A histidine flanked by asparagines marks a loop on the target, 6,7-dimethyl-8-ribityllumazine synthase from the Patescibacteria group. Beside that loop lie helices bearing both charged and nonpolar side chains. All structures and outcomes described here were computed rather than measured, and real binding may differ.

The target sequence was: MNEDFLKTKIAIVQALYNEELTENLTLKCVAGLISYGLKKKQIAIFKVPGALEVPLFCQHLAKKKKYDALIALGVVIKGETHHFEVVTSESARGCMNVSLAYHIPIIYEIIPAYTLKTAQARAGQNNHNKGIEAARAALFMISALRS

The starting minibinder, of 67 residues, was: DRLEFTEEAVKELKELLKRFRRQRKRYFKNNKDLSPSERKDVEKWFDRNERELKEILREVEERLRQQ

Modelled complex:
Amino acid sequence: MNEDFLKTKIAIVQALYNEELTENLTLKCVAGLISYGLKKKQIAIFKVPGALEVPLFCQHLAKKKKYDALIALGVVIKGETHHFEVVTSESARGCMNVSLAYHIPIIYEIIPAYTLKTAQARAGQNNHNKGIEAARAALFMISALRS
Amino acid sequence: DRLEFTEEAVKELKELLKRFRRQRKRYFKNNKDLSPSERKDVEKWFDRNERELKEILREVEERLRQQ
């Protein structure tokens, strides 16, 4: 499996809203990719203001035809915005549309939460693995699409 | 070559763990208004994440030693 990833390039698109949480997701995702045999230079990290900016930036990266997969990481907190449902649904739909249009896996892990403190306390067990799970899913799809 | 590849991975994972600890410290510096119960829950969350990064590092270190 490591031989299959020697030339693999992956881009992480990190939404900066709630950066203290999203940086943790990114660090765990990078650690996961390294544990599967990728070198740091195979992993690019791009930062955008929030979840609504993720689909456009993913399209930008997909058009370059440089990356084998994209990983979208972020946290959206309902208690902080009236447009929570729009942000979560349109961000996910936009990434799906880009993925299908450009035939590139986009692993979507922008995590919805009701409050910052509740997200950390109650979803922490699930959230602590999301960066690593995203790394695994990206590599799985890269391998699957090679066949 | 695989041995050199995993040694670089160990180096990068150690740097990631250092960055995590700095971010953890910054979080509590910037969020001093947490209640005692909220602080305890956040501390458990950071402890769990740090433990899992250490486990990843340990696993990669074991692979390096076995090669």
């Amino acid at each position: 499996m490591n031989e299959d990833f020697l030339k693999t390039k992956i881009a992480i698109v990190q939404a900066l809203y709630n950066e203290e949480l999203t940086e943790n997701l990114t660090l765990k995702c990078v650690a996961g990719l390294i544990s599967y045999g990728l070198k740091k230079k195979q992993i690019a990290i791009f930062k955008v203001p929030g979840a609504l900016e993720v689909p456009l930036f993913c399209q930008h990266l997909a058009k370059k035809k440089k990356y084998d997969a994209l990983i979208a990481l972020g946290v959206v907190i309902k208690g902080e915005t009236h447009h929570f449902e729009v942000v979560t649904s349109e961000s996910a739909r936009g990434c799906m549309n880009v993925s299908l249009a450009y035939h590139i896996p986009i692993i979507y892990e922008i995590i919805p939460a009701y409050t910052l403190k509740t997200a950390q306390a109650r979803a922490g067990q699930n959230n602590h693995n999301k960066g690593i799970e995203a790394a695994r899913a990206a590599l799985f799809m890269i391998s699957a699409l090679r066949s | 070559d695989r041995l050199e590849f995993t040694e670089e991975a160990v180096k990068e994972l150690k740097e990631l763990l250092k960055r995590f600890r700095r971010q953890r410290k910054r979080y509590f510096k910037n969020n001093k208004d947490l209640s005692p119960s909220e602080r305890k829950d956040v501390e458990k969350w950071f402890d769990r994440n740090e433990r899992e990064l250490k486990e990843i590092l340990r696993e990669v270190e074991e692979r390096l030693r076995q090669q």

Each mutant was compared with the parent sequence, the best design up to that point. Replacements always refer to the binder.

The first mutant combined Q23V and N30R in helix 1 with N49E in helix 2. The original residues had no assignable contacts, since the starting design could not be placed reliably. Should the binder carry all three, its predicted affinity would rise greatly. Val23 lay against target Glu20 and Glu23, and Arg30 formed a salt bridge with target Glu20. Glu49 paired with target Lys28 and hydrogen-bonded to target Asn24 and Asn129. Complementary charges probably helped anchor both helices, and this became the parent sequence.

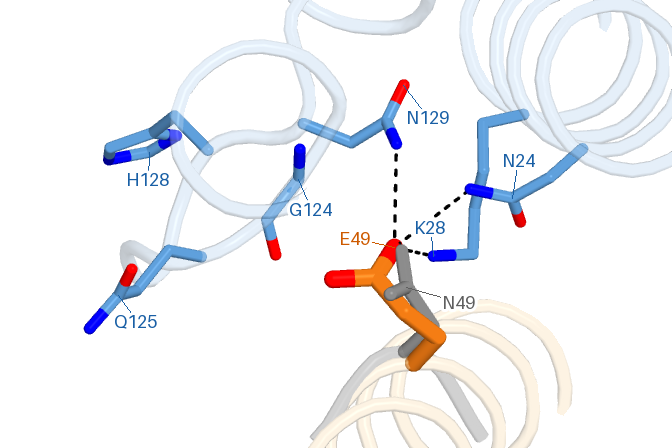
N49E among target Asn24, Lys28 and Asn129, with the old side chain gray, the new one orange and target residues blue. The close-ups each come from a single predicted structure, whose polar contacts are dashed; the discussion ignores those that don't recur across predictions.

L16E and W45Q came next. Leu16 had rested on target Val30 and Ala31, while Trp45 had covered target Leu21, Asn24 and Gln120. The predicted binding outlook was strongly negative. No dependable complex emerged, perhaps because both replacements substituted polar groups for nonpolar surface.

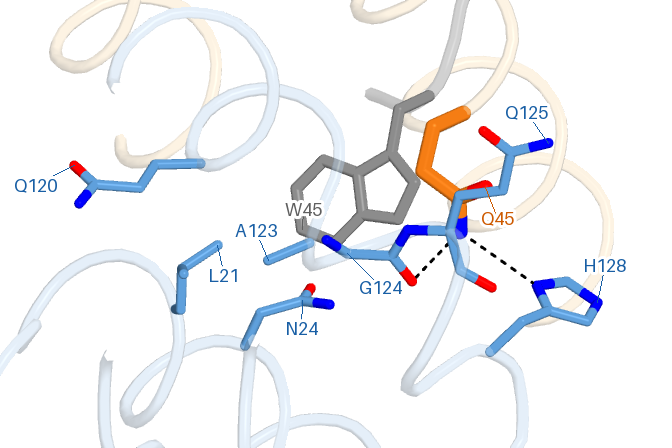
W45Q near target Leu21, Asn24 and Gln120.

Another mutant carried V23R, V42T and W45H. Val23 had adjoined two target glutamates, Val42 had grazed target Gln120, and Trp45 had hydrogen-bonded to that glutamine's backbone. Grafting these onto the parent sequence greatly loosened its modelled grip, leaving its placement uncertain. Histidine's smaller ring may have covered too little surface, though any of the three could have contributed.

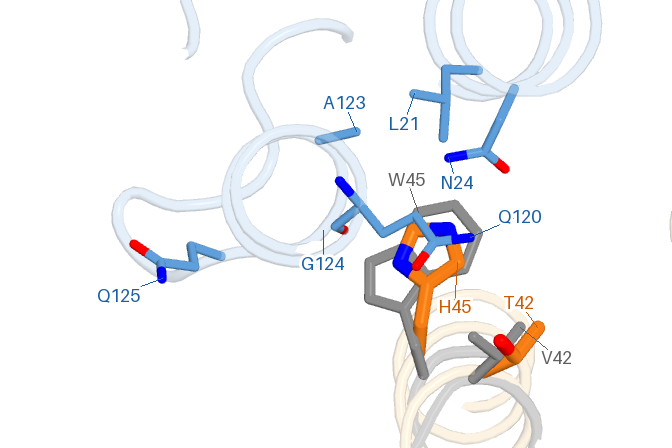
W45H and V42T near target Leu21, Asn24 and Gln120.

R2T and I56W altered a loop arginine that hydrogen-bonded to the backbone of target Met1 and Asn2, and a helix 2 isoleucine lightly touching target Ala31, Ser35 and Ile132. Relative to the parent sequence, predicted binding deteriorated sharply. The binder had no reliable position, possibly because tryptophan was too bulky there.

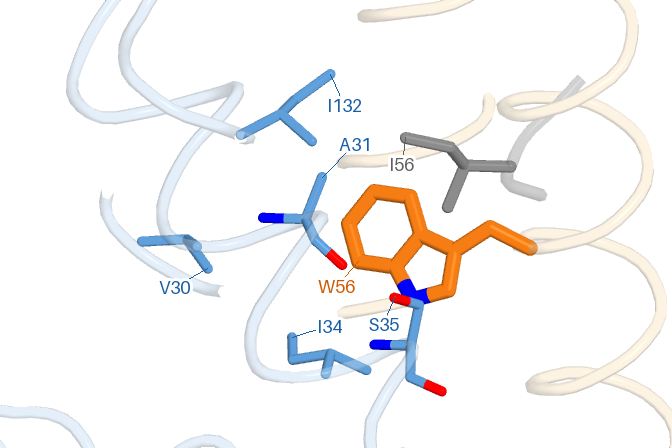
I56W beside target Ala31, Ser35 and Ile132.

E12R and L16Q changed the glutamate paired with target Lys40 and the leucine on target Val30 and Ala31. If both were introduced, binding was expected to weaken greatly. The model found no convincing arrangement. Arginine could repel the lysine, and glutamine would suit a nonpolar patch poorly.

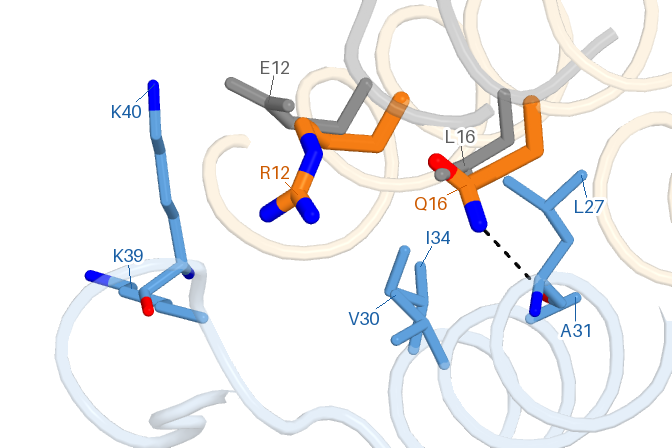
L16Q and E12R with target Val30, Ala31 and Lys40.

Y27F and E52L replaced a tyrosine lying against target Glu20 and a glutamate paired with target Lys28. In simulations of the complex, this mutant was predicted to bind more favorably than the parent sequence, which it succeeded. Phe27 kept the tyrosine's contact, and Leu52 met target Asn127. With binder Glu49 already serving the lysine, a second carboxylate may have been unnecessary.

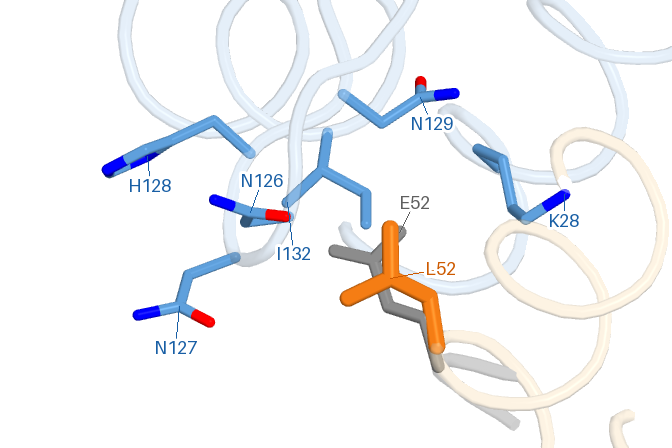
E52L near target Lys28, Asn127 and Ile132.

R2L and W45F involved Arg2, by now without a steady partner, and Trp45, still on target Leu21, Asn24 and Gln120. Should the binder carry this pair, its predicted affinity would fall. Leu2 made no lasting contact, while Phe45 reached target Gln120 and Ala123 but lost the other two partners. Phenylalanine also lacks the indole NH that can donate a backbone hydrogen bond, so the ring change was the likelier cause.

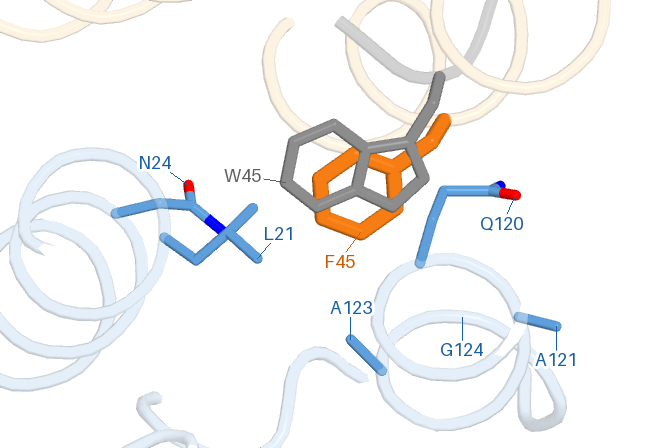
W45F among target Leu21, Asn24, Gln120 and Ala123.

F20L and E49M followed. Phe20 had brushed target Asn24, Leu27 and Lys28, and Glu49 had linked that asparagine and lysine with target Asn129. The computed outlook was decidedly unfavorable, with no trustworthy docking. Methionine presumably could not sustain the glutamate's polar network, although losing the aromatic ring may also have mattered.

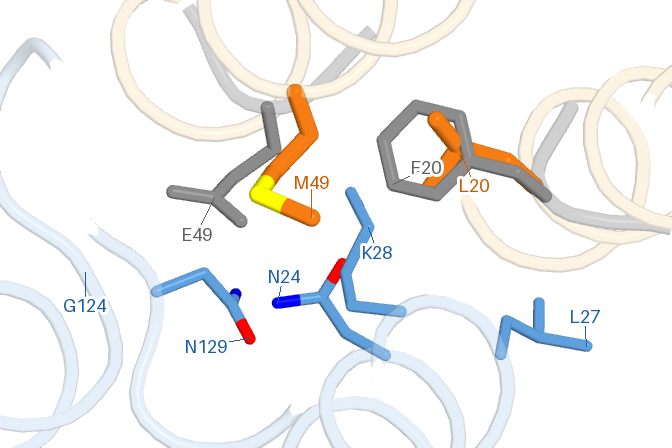
E49M and F20L overlaid on the parent's pose, near target Asn24, Leu27, Lys28 and Asn129.

E8I and L13G affected helix 1, where Glu8 had skimmed target Lys39 and Leu13 had nestled against target Ala31 and Ile34. Grafting them onto the parent sequence loosened its predicted hold severely. The complex was no longer well defined, plausibly because glycine removes a nonpolar contact and tends to destabilize helices.

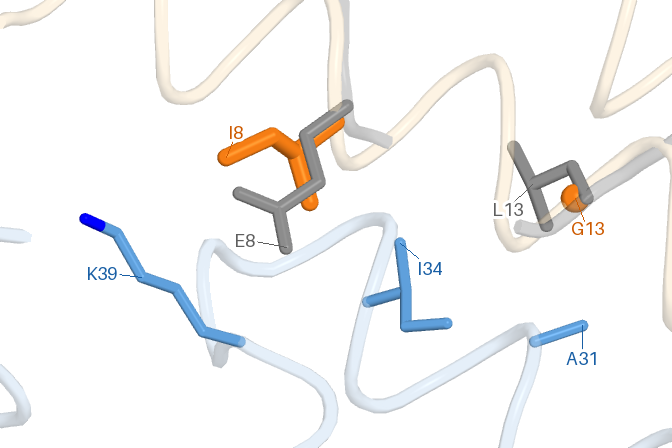
L13G and E8I overlaid on the parent's pose, beside target Ala31, Ile34 and Lys39.

L16V and V42S shortened the leucine on target Val30 and Ala31 and exchanged the valine at the edge of target Gln120. Modelled binding improved greatly, and the mutant became the parent sequence. Val16 now met target Leu27, and Ser42 hydrogen-bonded to target Gln120. Binder Trp45 added a hydrogen bond to the backbone of target Gly124. Smaller side chains may have let the helices settle better, though neither replacement was tested alone.

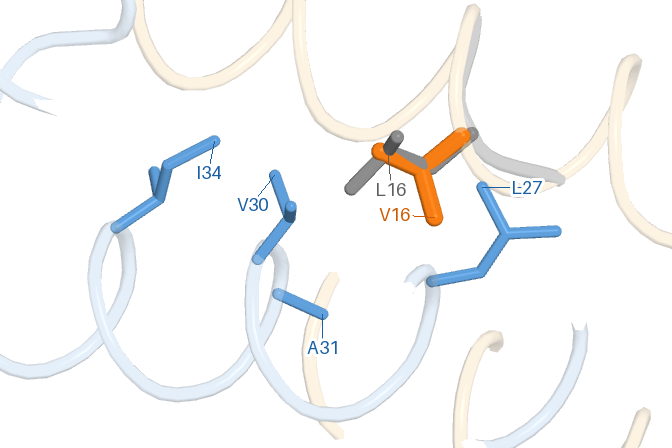
L16V with target Leu27, Val30 and Ala31.

R19E, R48Q and Q66A were then combined. Arg19 had paired with target Glu23, lain on target Leu27 and approached the like charge of target Lys47. Arg48 had just reached target Asn126, and Gln66 had no steady partner. With these introduced, binding was expected to stay about the same, and the parent sequence was kept. Binder Glu19 retained the leucine contact but faced a like charge in target Glu23, while Gln48 hydrogen-bonded to the backbone of target Gly124. Gains and losses may have cancelled.

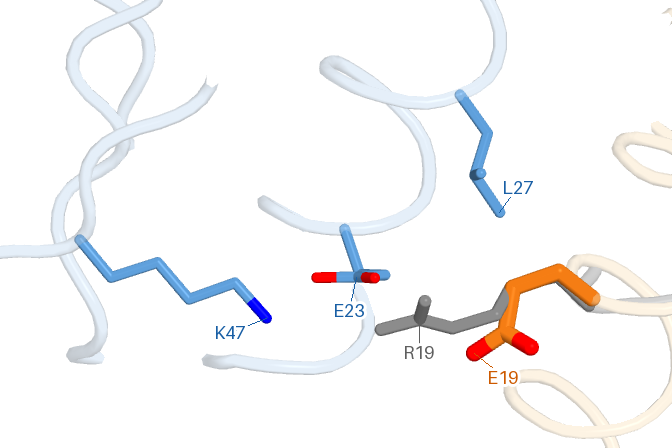
R19E beside target Glu23, Leu27 and Lys47.

D1E, A9Q and L13F enlarged three residues. Asp1 had lightly touched target Asn2, Ala9 had grazed target Ile34, and Leu13 had sat on target Ala31 and Ile34. In simulations, this mutant was predicted to bind far less favorably. Glu1 had no steady contact, but Phe13 kept the leucine's partners and Gln9 hydrogen-bonded to the backbone of target Gly37 and Leu38. Binder Trp45 lost its bond to target Gly124, yet the contacts did not readily explain so large a decline.

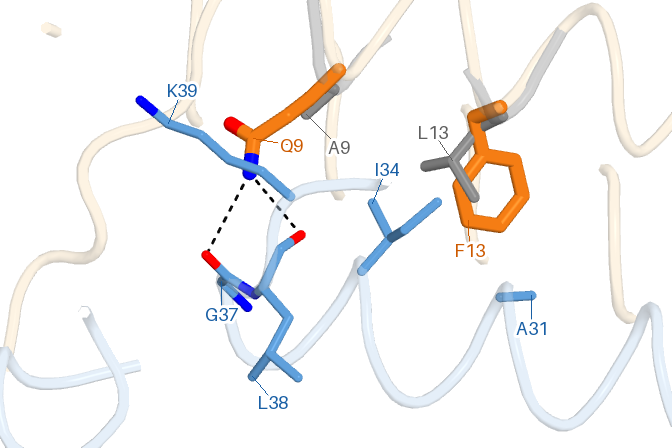
A9Q and L13F near target Ala31, Ile34, Gly37 and Leu38.

E49D, L52P and L53S changed three helix 2 residues that all contacted target Lys28, with Leu52 also meeting target Ile132. Should the binder carry them, its computed affinity would drop steeply. Asp49 kept the salt bridge but traded target Asn129 for His128. Pro52 retained only the isoleucine contact, and Ser53 scarcely reached the lysine. Lost nonpolar contact and distortion of the helix by proline were both plausible causes.

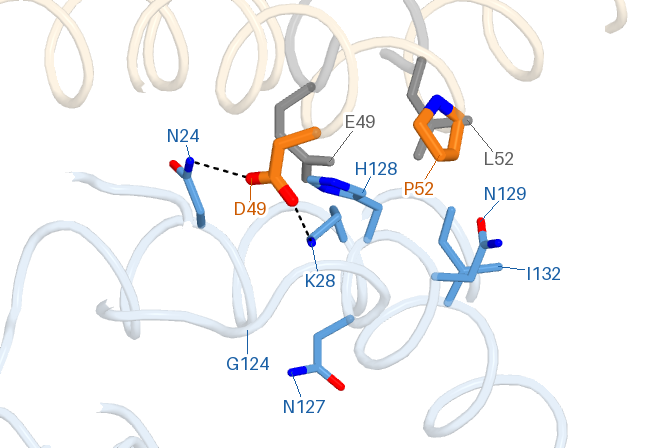
E49D and L52P among target Lys28, His128, Asn129 and Ile132.

R19M, R30M and R48N removed three arginines. Arg19 had paired with target Glu23, Arg30 had paired with target Glu19 and Glu20, and Arg48 had brushed target Asn126. The predicted outlook was roughly neutral, so the parent sequence stood. Both methionines gave up the salt bridges, although Met19 stayed on target Leu27. Asn48 and binder Arg51 gained hydrogen bonds to the backbone of target Asn126, which may have compensated.

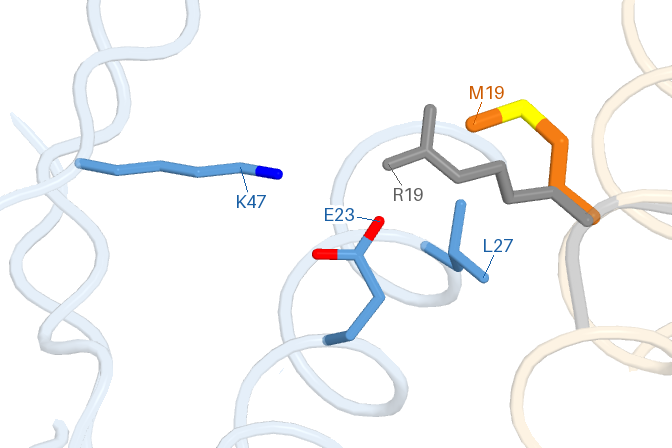
R19M beside target Glu23, Leu27 and Lys47.

D1H, W45N and R48L replaced two residues with slight contacts, at target Asn2 and Asn126 respectively, and the tryptophan bonded to the backbone of target Gln120 and Gly124. Grafting them onto the parent sequence greatly weakened its modelled grip. His1 remained marginal, Leu48 had no steady partner, and Asn45 shifted to target Gln125 and Asn126. Binder Phe27 also lost its former partners, suggesting that the tryptophan had helped position the whole binder.

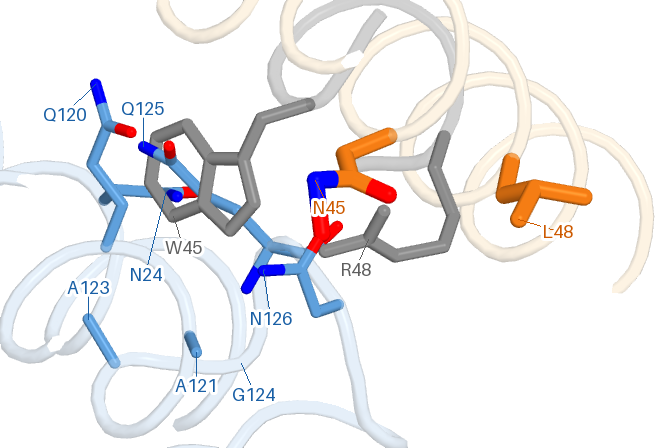
W45N and R48L near target Gln120, Gly124, Gln125 and Asn126.

E12L and E49F exchanged the glutamate against target Lys40 and the one linking target Asn24, Lys28 and Asn129. Relative to the parent sequence, predicted binding deteriorated drastically. No credible complex remained, probably because nonpolar side chains could not satisfy these polar partners.

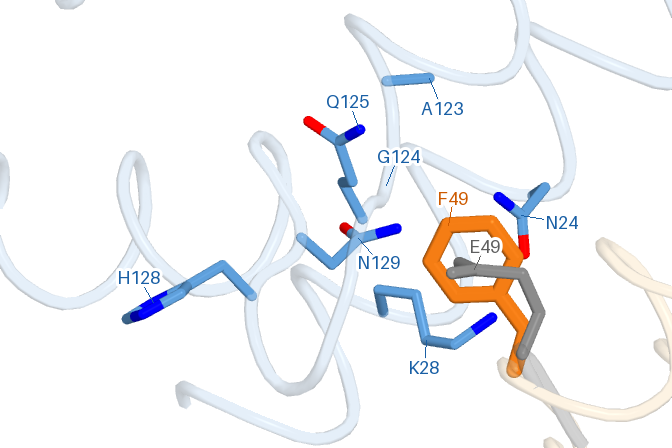
E49F overlaid on the parent's pose, among target Asn24, Lys28 and Asn129.

The best design overall carried L16V, Q23V, Y27F, N30R, V42S, N49E and E52L. It had a confidently modelled interface and was predicted to bind far better than the starting design.

Its sequence was: DRLEFTEEAVKELKEVLKRFRRVRKRFFKRNKDLSPSERKDSEKWFDREERLLKEILREVEERLRQQ

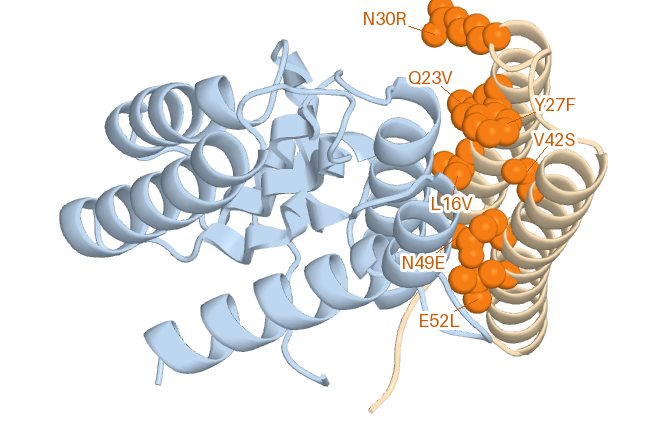
The final complex, with the target pale blue, the binder pale orange and side chains that differ from the start shown as orange spheres.

For this target, the predictions favored two features of binder helix 2 most consistently: Trp45, spanning target Leu21, Asn24 and Gln120 while bonding to the backbone, and Glu49, joining target Asn24, Lys28 and Asn129. Every mutant that gave up either fared worse, though each carried other replacements too. Nearby, the favored design placed a small hydrogen-bonding serine at binder position 42 and aliphatic residues at 52, 53 and 56.

In helix 1, the predictions favored moderately sized nonpolar side chains at binder positions 13 and 16, facing target Leu27, Ala31 and Ile34. They also favored retaining Glu12 by target Lys40, and Val23 and Phe27 against target Glu20. The arginines at binder positions 19, 30 and 48 appeared negotiable. The changes to avoid, on these combined results, were polar residues at 16, glycine or extra bulk at 13, tryptophan at 56, proline within helix 2, a smaller side chain at 45 and a nonpolar one at 49.